Changes to an antibody Fv against enamine deaminase RidA

The target was enamine deaminase RidA from unclassified Deltaproteobacteria.

Target sequence: MAKKDVLKPAKVWNTQHLSFSQGIAVKGGSSLIFVAGQAAFDKDGKVVGKGDIALQTRVTFDNIKAVLGSGGASLEDVVRITVYLTDIRHMPAMQRVRAEYFSGNYPASTGVQVSCLAHEDLLVEIDAIAVI

Starting heavy and light chains, each numbered sequentially: VH: QVQLQQSDAELVKPGASVKISCKASGYDFTYYPMHWVKQKPEQGLEWIGYIFPHLDKIKYNEKFKGKATLTADKSSSTAYMQLNSLTSEDSAVYFCKMWSLYYWGQGTTLTVSS VL: DIVMTQSQKFMSTSLGNRVSVTCKASQNIMGILAWFQQKPGQSPKTLIYSALLRHSGVPDRFTGSGSGTDFTLTINNVQSEDLAEYFCQQELLPPETFGGGTKLEIK

Folding the sequences together gives this model.
Amino acid sequence: MAKKDVLKPAKVWNTQHLSFSQGIAVKGGSSLIFVAGQAAFDKDGKVVGKGDIALQTRVTFDNIKAVLGSGGASLEDVVRITVYLTDIRHMPAMQRVRAEYFSGNYPASTGVQVSCLAHEDLLVEIDAIAVI
Amino acid sequence: QVQLQQSDAELVKPGASVKISCKASGYDFTYYPMHWVKQKPEQGLEWIGYIFPHLDKIKYNEKFKGKATLTADKSSSTAYMQLNSLTSEDSAVYFCKMWSLYYWGQGTTLTVSS
Amino acid sequence: DIVMTQSQKFMSTSLGNRVSVTCKASQNIMGILAWFQQKPGQSPKTLIYSALLRHSGVPDRFTGSGSGTDFTLTINNVQSEDLAEYFCQQELLPPETFGGGTKLEIK
């Protein structure tokens, strides 16, 4: 059984209020799940939420949940995400939505701006690593 | 397009309860948290809490726990706030607002009078 | 609770001037802040979200700036219709607190 521990170093800025952790230590566990970058695609591959960073982030996390579910995992098993934004000014809204989807013990996270994503209407893409 | 239509003003007696509604249109109601805000004359704005139907989450300002109860009806795209055990301190204008498109309802005036 | 302070409760200015409304958070809120305008007898209207981004339909003369704990709403070329009260709100942590408001008067 995987046990996830949030690392809370005294000399590093505390980010729990920003919906990510500085580090996650995993003890035990028998399976790694690598979630491909998810984005605001519906089941037919159509982009939803054009121009709406919060909706796109929600759909992205819903897609991550669906992929995890097919592997027997949930968002609570996620230890790491990487967030790709087309505009770094969207980071606050992404962080606020992330706080809605996780219930504490947040994953480690990197957030960066990129020039574009796979579709011109995508504002955000997120991949994930889970351990069960 | 996006509209938040709140129920009419209420005049009620101390000790009663009231249920204020906020009917949403022009967007997918369940995918956006509905927030509630209290405004008393000359006292600014107070955040009450939100309800987020898609994730089945409700958050309250601790100050309003026991006073306010937030519910939602997905089929009618309507959010509700019930206020209990009313006192004159509850007389205010109450707004719904939705995050993250930042639309506000027109406000519902509540007057608690003996 | 995160305390949001708008130190200037009242401001007066003349048409065409530039004014700055300030908002200070008691801790770093990472730009998760909105600015609202409320005209007398009306519901609030969103001007700025995520500290920097103008809401749809808001004139270019309204700009948001700042980060961390210190945020500013700047109104350039003040117009008569800008007579209103201006509030900030942090949206990072419940309770999602508001500043006390700044009333703008136009001479």

Every structure and every effect on binding described here was computed, not measured in an experiment.

1. The change light Q27->I replaced a CDR-L1 glutamine that only grazed target H17. For this mutant, predicted binding was higher, and it became the best design so far. The isoleucine rested against H17, while light N28 gained contact with target W13 and light M30 with target Q95; heavy Y32 lost its packing with target L55. A nonpolar side chain probably suited the histidine ring better.

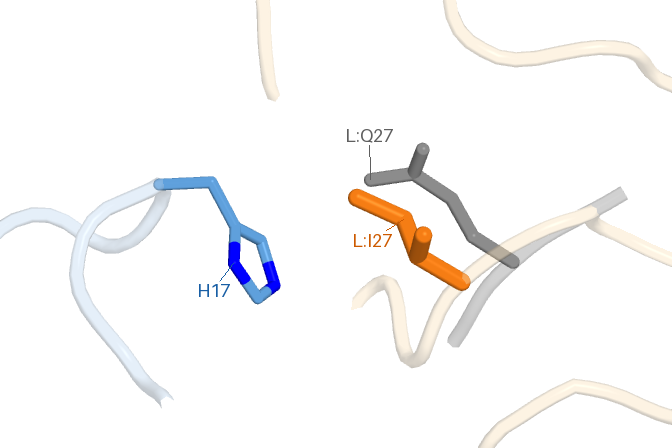
Light Q27->I beside target H17, with the old side chain in gray, the new one in orange and the target in blue. Here and below, any dashes link polar atoms that lie close in one sampled model; the text goes by what most predictions agree on, which may be fewer bonds.

2. Light E91->W and light L93->D were examined together in CDR-L3. Light E91 had made a backbone hydrogen bond to target R96, and light L93 had lain against target H17. Predicted binding was greatly diminished, and both changes were dropped. The complex could not be modelled reliably, so no contacts could explain the loss or assign it to either change.

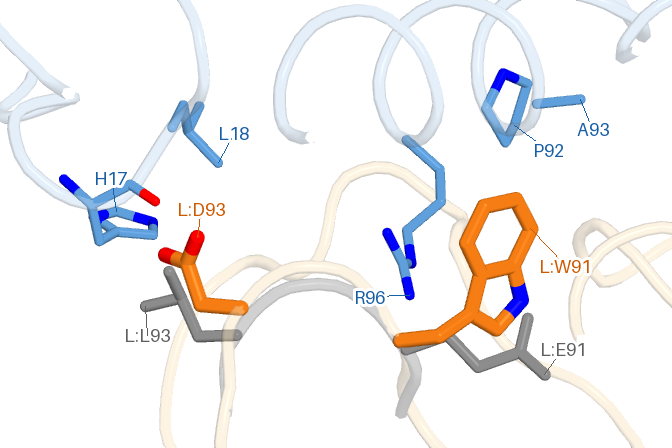
Light E91->W and L93->D, overlaid on the earlier design's pose, with target H17, L18, P92, A93 and R96.

3. Heavy S100->D was paired with light L92->A. The CDR-H3 serine had brushed target D52, A54 and R58, and the CDR-L3 leucine had contacted target L18. Modelled engagement of the target intensified, and both changes were kept. Heavy D100 formed a salt bridge with R58, while light A92 just reached target H17. CDR-H1 contacts also shifted, losing hydrogen bonds to target D52 and R58 and gaining one from heavy H35 to target R96. The new charge pair was a plausible cause, though neither change was tested alone.

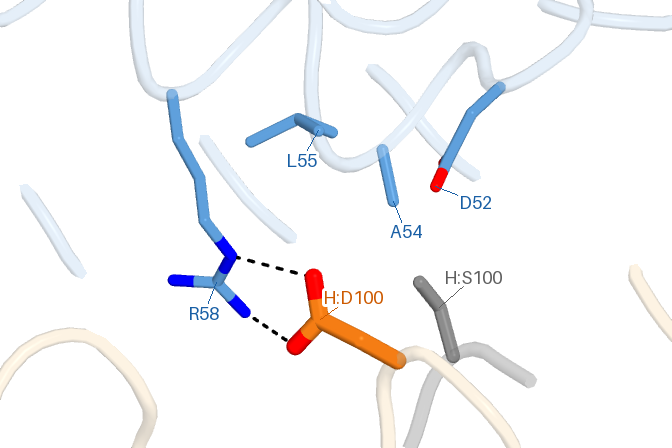
Heavy S100->D with target D52, A54, L55 and R58.

4. Heavy L55->M and light L93->S replaced a CDR-H2 leucine lying on target Y101 and a CDR-L3 leucine lying on target H17. Applied to the best design so far, the pair favored binding in the prediction and was carried forward. Each new residue kept its predecessor's partner, and heavy F52 and H54 also came against Y101. Closer packing around that tyrosine may have helped, but the two contributions could not be separated.

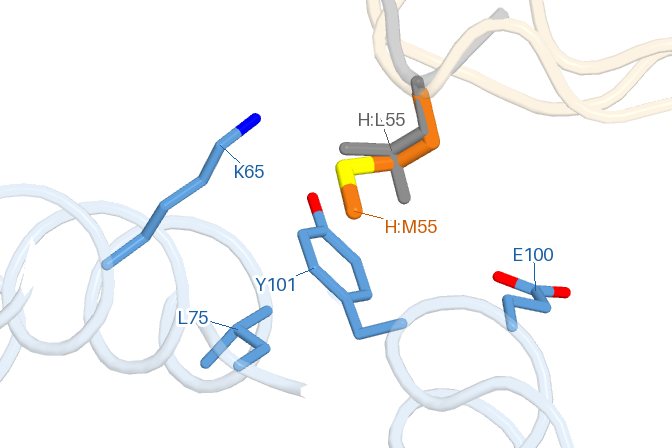
Heavy L55->M with target K65, L75, E100 and Y101.

5. Light I32->R altered a CDR-L1 residue nestled among target P92, Q95 and R96. The computed verdict was sharply reduced binding, so the isoleucine stayed. The arginine did hydrogen-bond to the backbone of target H17, L18 and Q95 and to the Q95 side chain, but it no longer packed against R96. Those bonds probably could not repay the cost of burying a long, positive side chain near a target arginine.

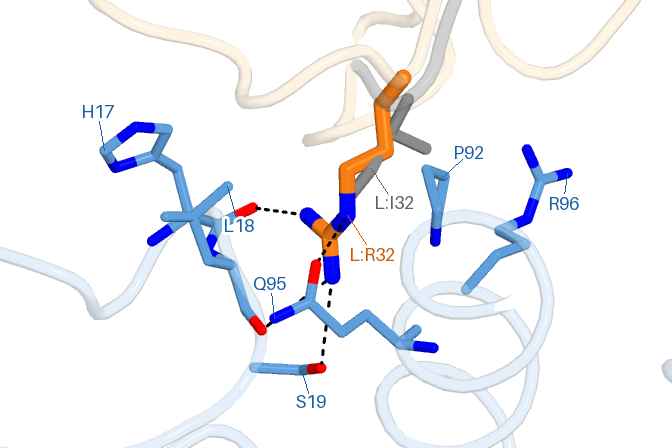
Light I32->R with target H17, L18, S19, P92, Q95 and R96.

6. Heavy P33->H came with light A92->G. The CDR-H1 proline had sat against target E100, and the alanine had lightly touched target H17 and L18. This pair was predicted to worsen binding severely and was discarded. No dependable pose emerged from which to read new contacts. Removing a proline and adding a glycine can each loosen a loop, but that explanation remained conjecture.

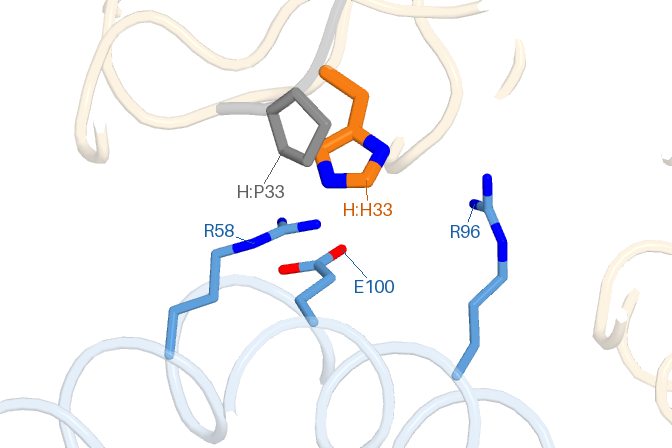
Heavy P33->H with target R58, R96 and E100.

7. Light N28->H and light G31->Y both fell in CDR-L1. The asparagine had contacted target W13 and made a backbone hydrogen bond to target H17; the glycine had scarcely reached target P92. For this mutant, expected binding was lower, and it was set aside. The histidine preserved both interactions and the tyrosine leaned on P92, while heavy Y31 lost its packing with target D62. The local contacts offered no clear reason for the decline.

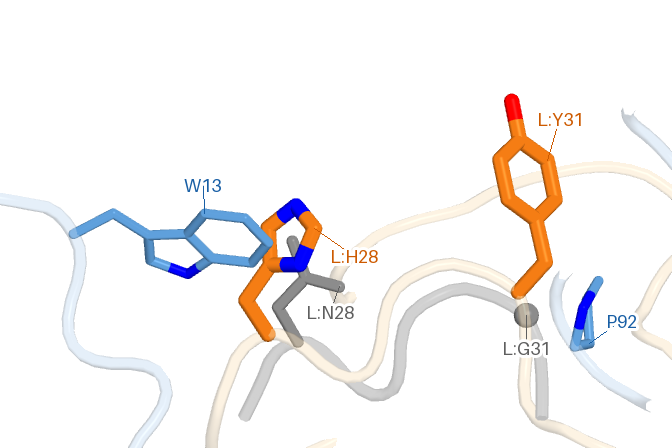
Light N28->H and G31->Y with target W13 and P92.

8. Here light L53->I was examined, at a CDR-L2 position resting on target R89. Predicted binding was essentially unaffected, and the leucine was retained. The isoleucine only skimmed target R89 and H90, which suggested that close packing at this spot contributed little.

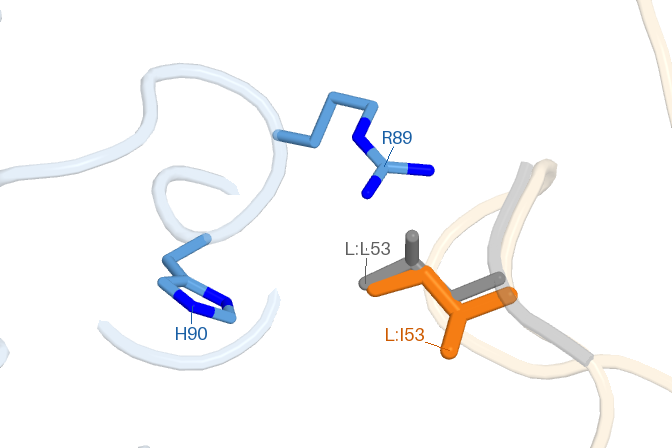
Light L53->I with target R89 and H90.

9. Heavy Y31->Q replaced a CDR-H1 tyrosine that lay across target L55, R58 and D62 and hydrogen-bonded to D62. Engagement of the target waned in the model, so the tyrosine stayed. The glutamine made only glancing contact with R58 and D62, although heavy D100 gained packing against R58. Glutamine apparently lacked the reach and broad ring surface needed to span this target helix.

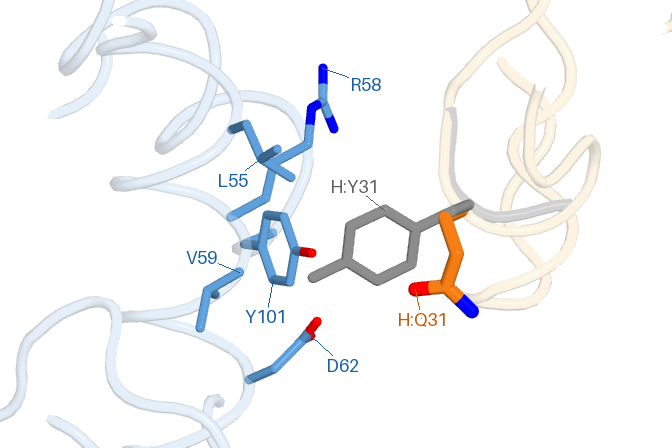
Heavy Y31->Q with target L55, R58, V59, D62 and Y101.

10. Heavy F52->L exchanged a CDR-H2 ring that sat against target E100 and Y101. Applied to the best design so far, it was predicted to disfavor binding and was not kept. The leucine hardly reached E100, and neighboring heavy H54 lost its contacts with target D62 and Y101, including the hydrogen bond to D62. Heavy D100 also came near the like charge of target E100. The ring probably both covered the target and positioned its own loop.

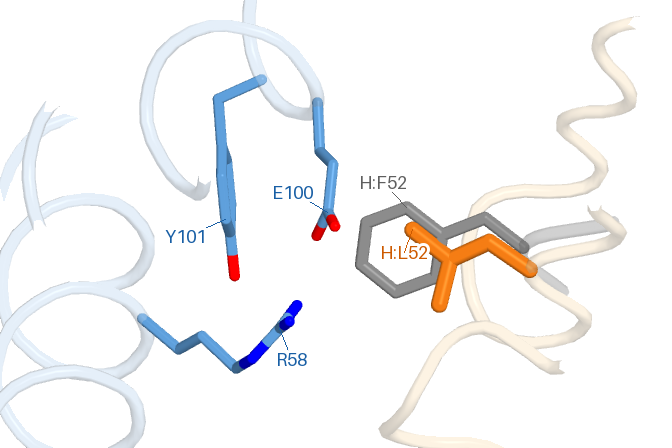
Heavy F52->L with target R58, E100 and Y101.

11. Heavy W99->E put an acid in place of the CDR-H3 tryptophan that contacted target A54, A93, R96 and V97. The computed verdict was roughly unchanged binding, and the tryptophan remained. Heavy E99 and D100 both formed salt bridges with target R96, which lost its bonds to heavy H35 and light E96. The new glutamate also lay close to target E100. The added charge pairs may have about offset that repulsion and the lost contacts.

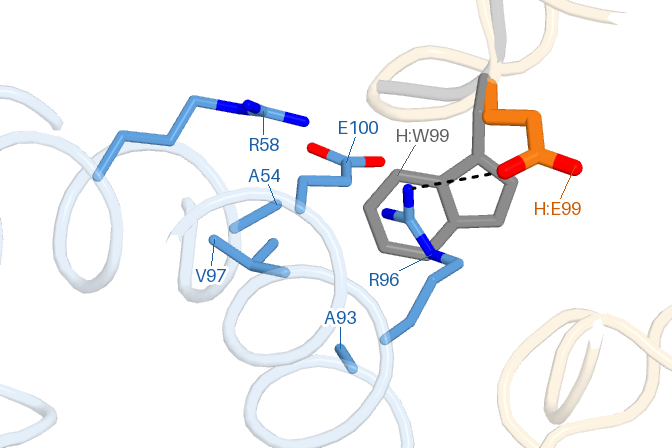
Heavy W99->E with target A54, R58, A93, R96, V97 and E100.

12. Heavy D100->S and light I27->Q restored two starting residues. The aspartate had formed a salt bridge with target R58, and the isoleucine had rested on target H17. The pair worsened modelled binding, and neither reversion was adopted. The serine hydrogen-bonded to R58 and the glutamine to H17, while light L53 lost contact with target R89. Given the first mutant, losing the isoleucine probably mattered; the aspartate's share remained unresolved.

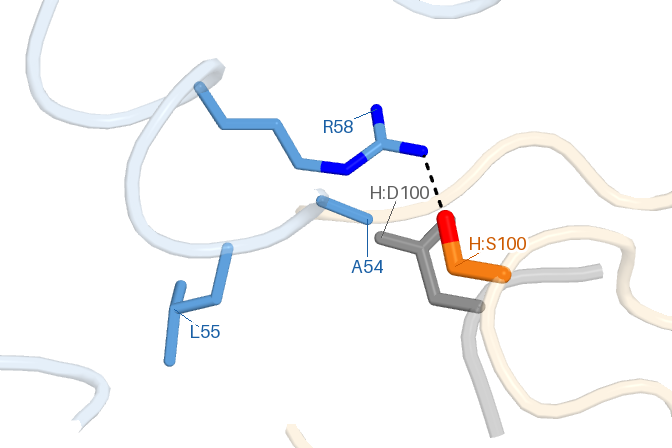
Heavy D100->S with target A54, L55 and R58.

13. Light G31->K and light S50->T both bordered target P92, which the glycine had grazed and the CDR-L2 serine had contacted more fully. For this mutant, predicted binding was lower, and the best design so far stood. Both new side chains met P92, but light L52 and L53 came off target R89, and light M30 came off target W13. Extra bulk at the proline may have displaced the surrounding loops.

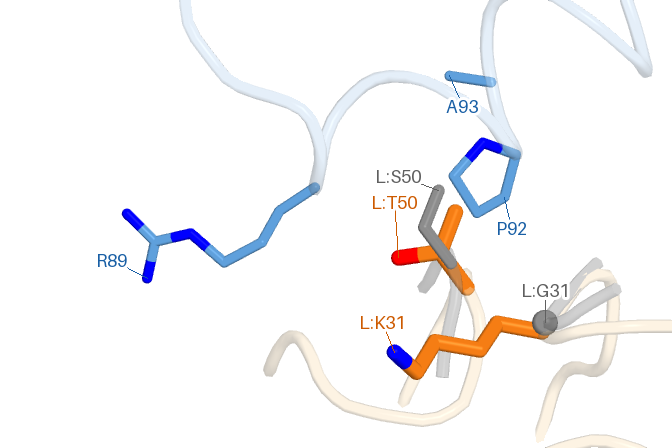
Light G31->K and S50->T with target R89, P92 and A93.

14. Light G31->S and light L53->H were examined together, replacing the glycine at the edge of target P92 and the leucine on target R89. Computed binding was diminished, and both were dropped. The serine met P92, and the histidine kept contact with R89 while adding a hydrogen bond to its backbone, so the contacts did not explain the loss. The loop may have needed glycine's backbone freedom, though light G31 was never changed alone.

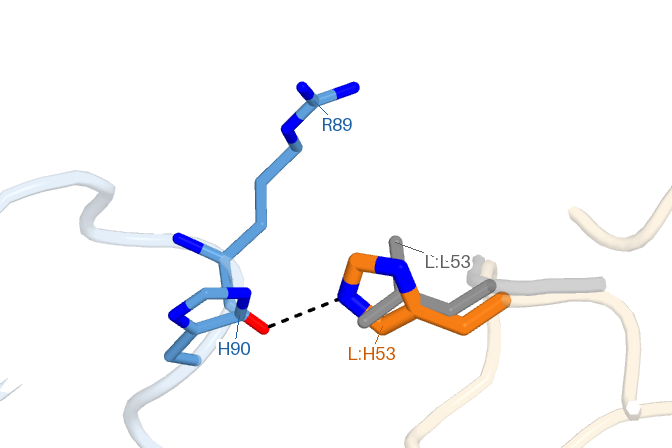
Light L53->H with target R89 and H90.

The best design overall was mutant 4, which carried heavy L55->M and S100->D with light Q27->I, L92->A and L93->S. It was predicted to bind far better than the starting design, and its interface was modelled with confidence.

Final sequences: VH: QVQLQQSDAELVKPGASVKISCKASGYDFTYYPMHWVKQKPEQGLEWIGYIFPHMDKIKYNEKFKGKATLTADKSSSTAYMQLNSLTSEDSAVYFCKMWDLYYWGQGTTLTVSS VL: DIVMTQSQKFMSTSLGNRVSVTCKASINIMGILAWFQQKPGQSPKTLIYSALLRHSGVPDRFTGSGSGTDFTLTINNVQSEDLAEYFCQQEASPPETFGGGTKLEIK

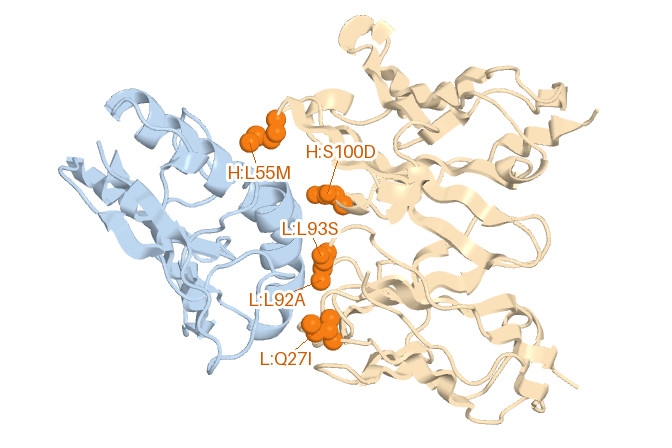
The whole final complex, with the target in pale blue, the binder in pale orange and the side chains that differ from the start as orange spheres.

On the heavy chain, the predictions favored aromatic rings against the target's helices: heavy Y31 on target L55, R58 and D62, and heavy F52 on target E100 and Y101. On the light chain they favored nonpolar side chains, with light I27 on target H17 and light I32 among target P92, Q95 and R96. The best design also met target R58 and R96 with acids, heavy D100 and light E96, and target Y101 with heavy M55, although none of these was tested in isolation. Heavy position 99 accepted tryptophan or glutamate, and light position 53 leucine or isoleucine.

The predictions argued against arginine at light position 32 and against giving up the rings of heavy Y31 or F52. Less certainly, because the changes came in pairs, they favored leaving light G31, light E91 and heavy P33 alone. Added hydrogen bonds or packing did not by themselves mean better predicted binding.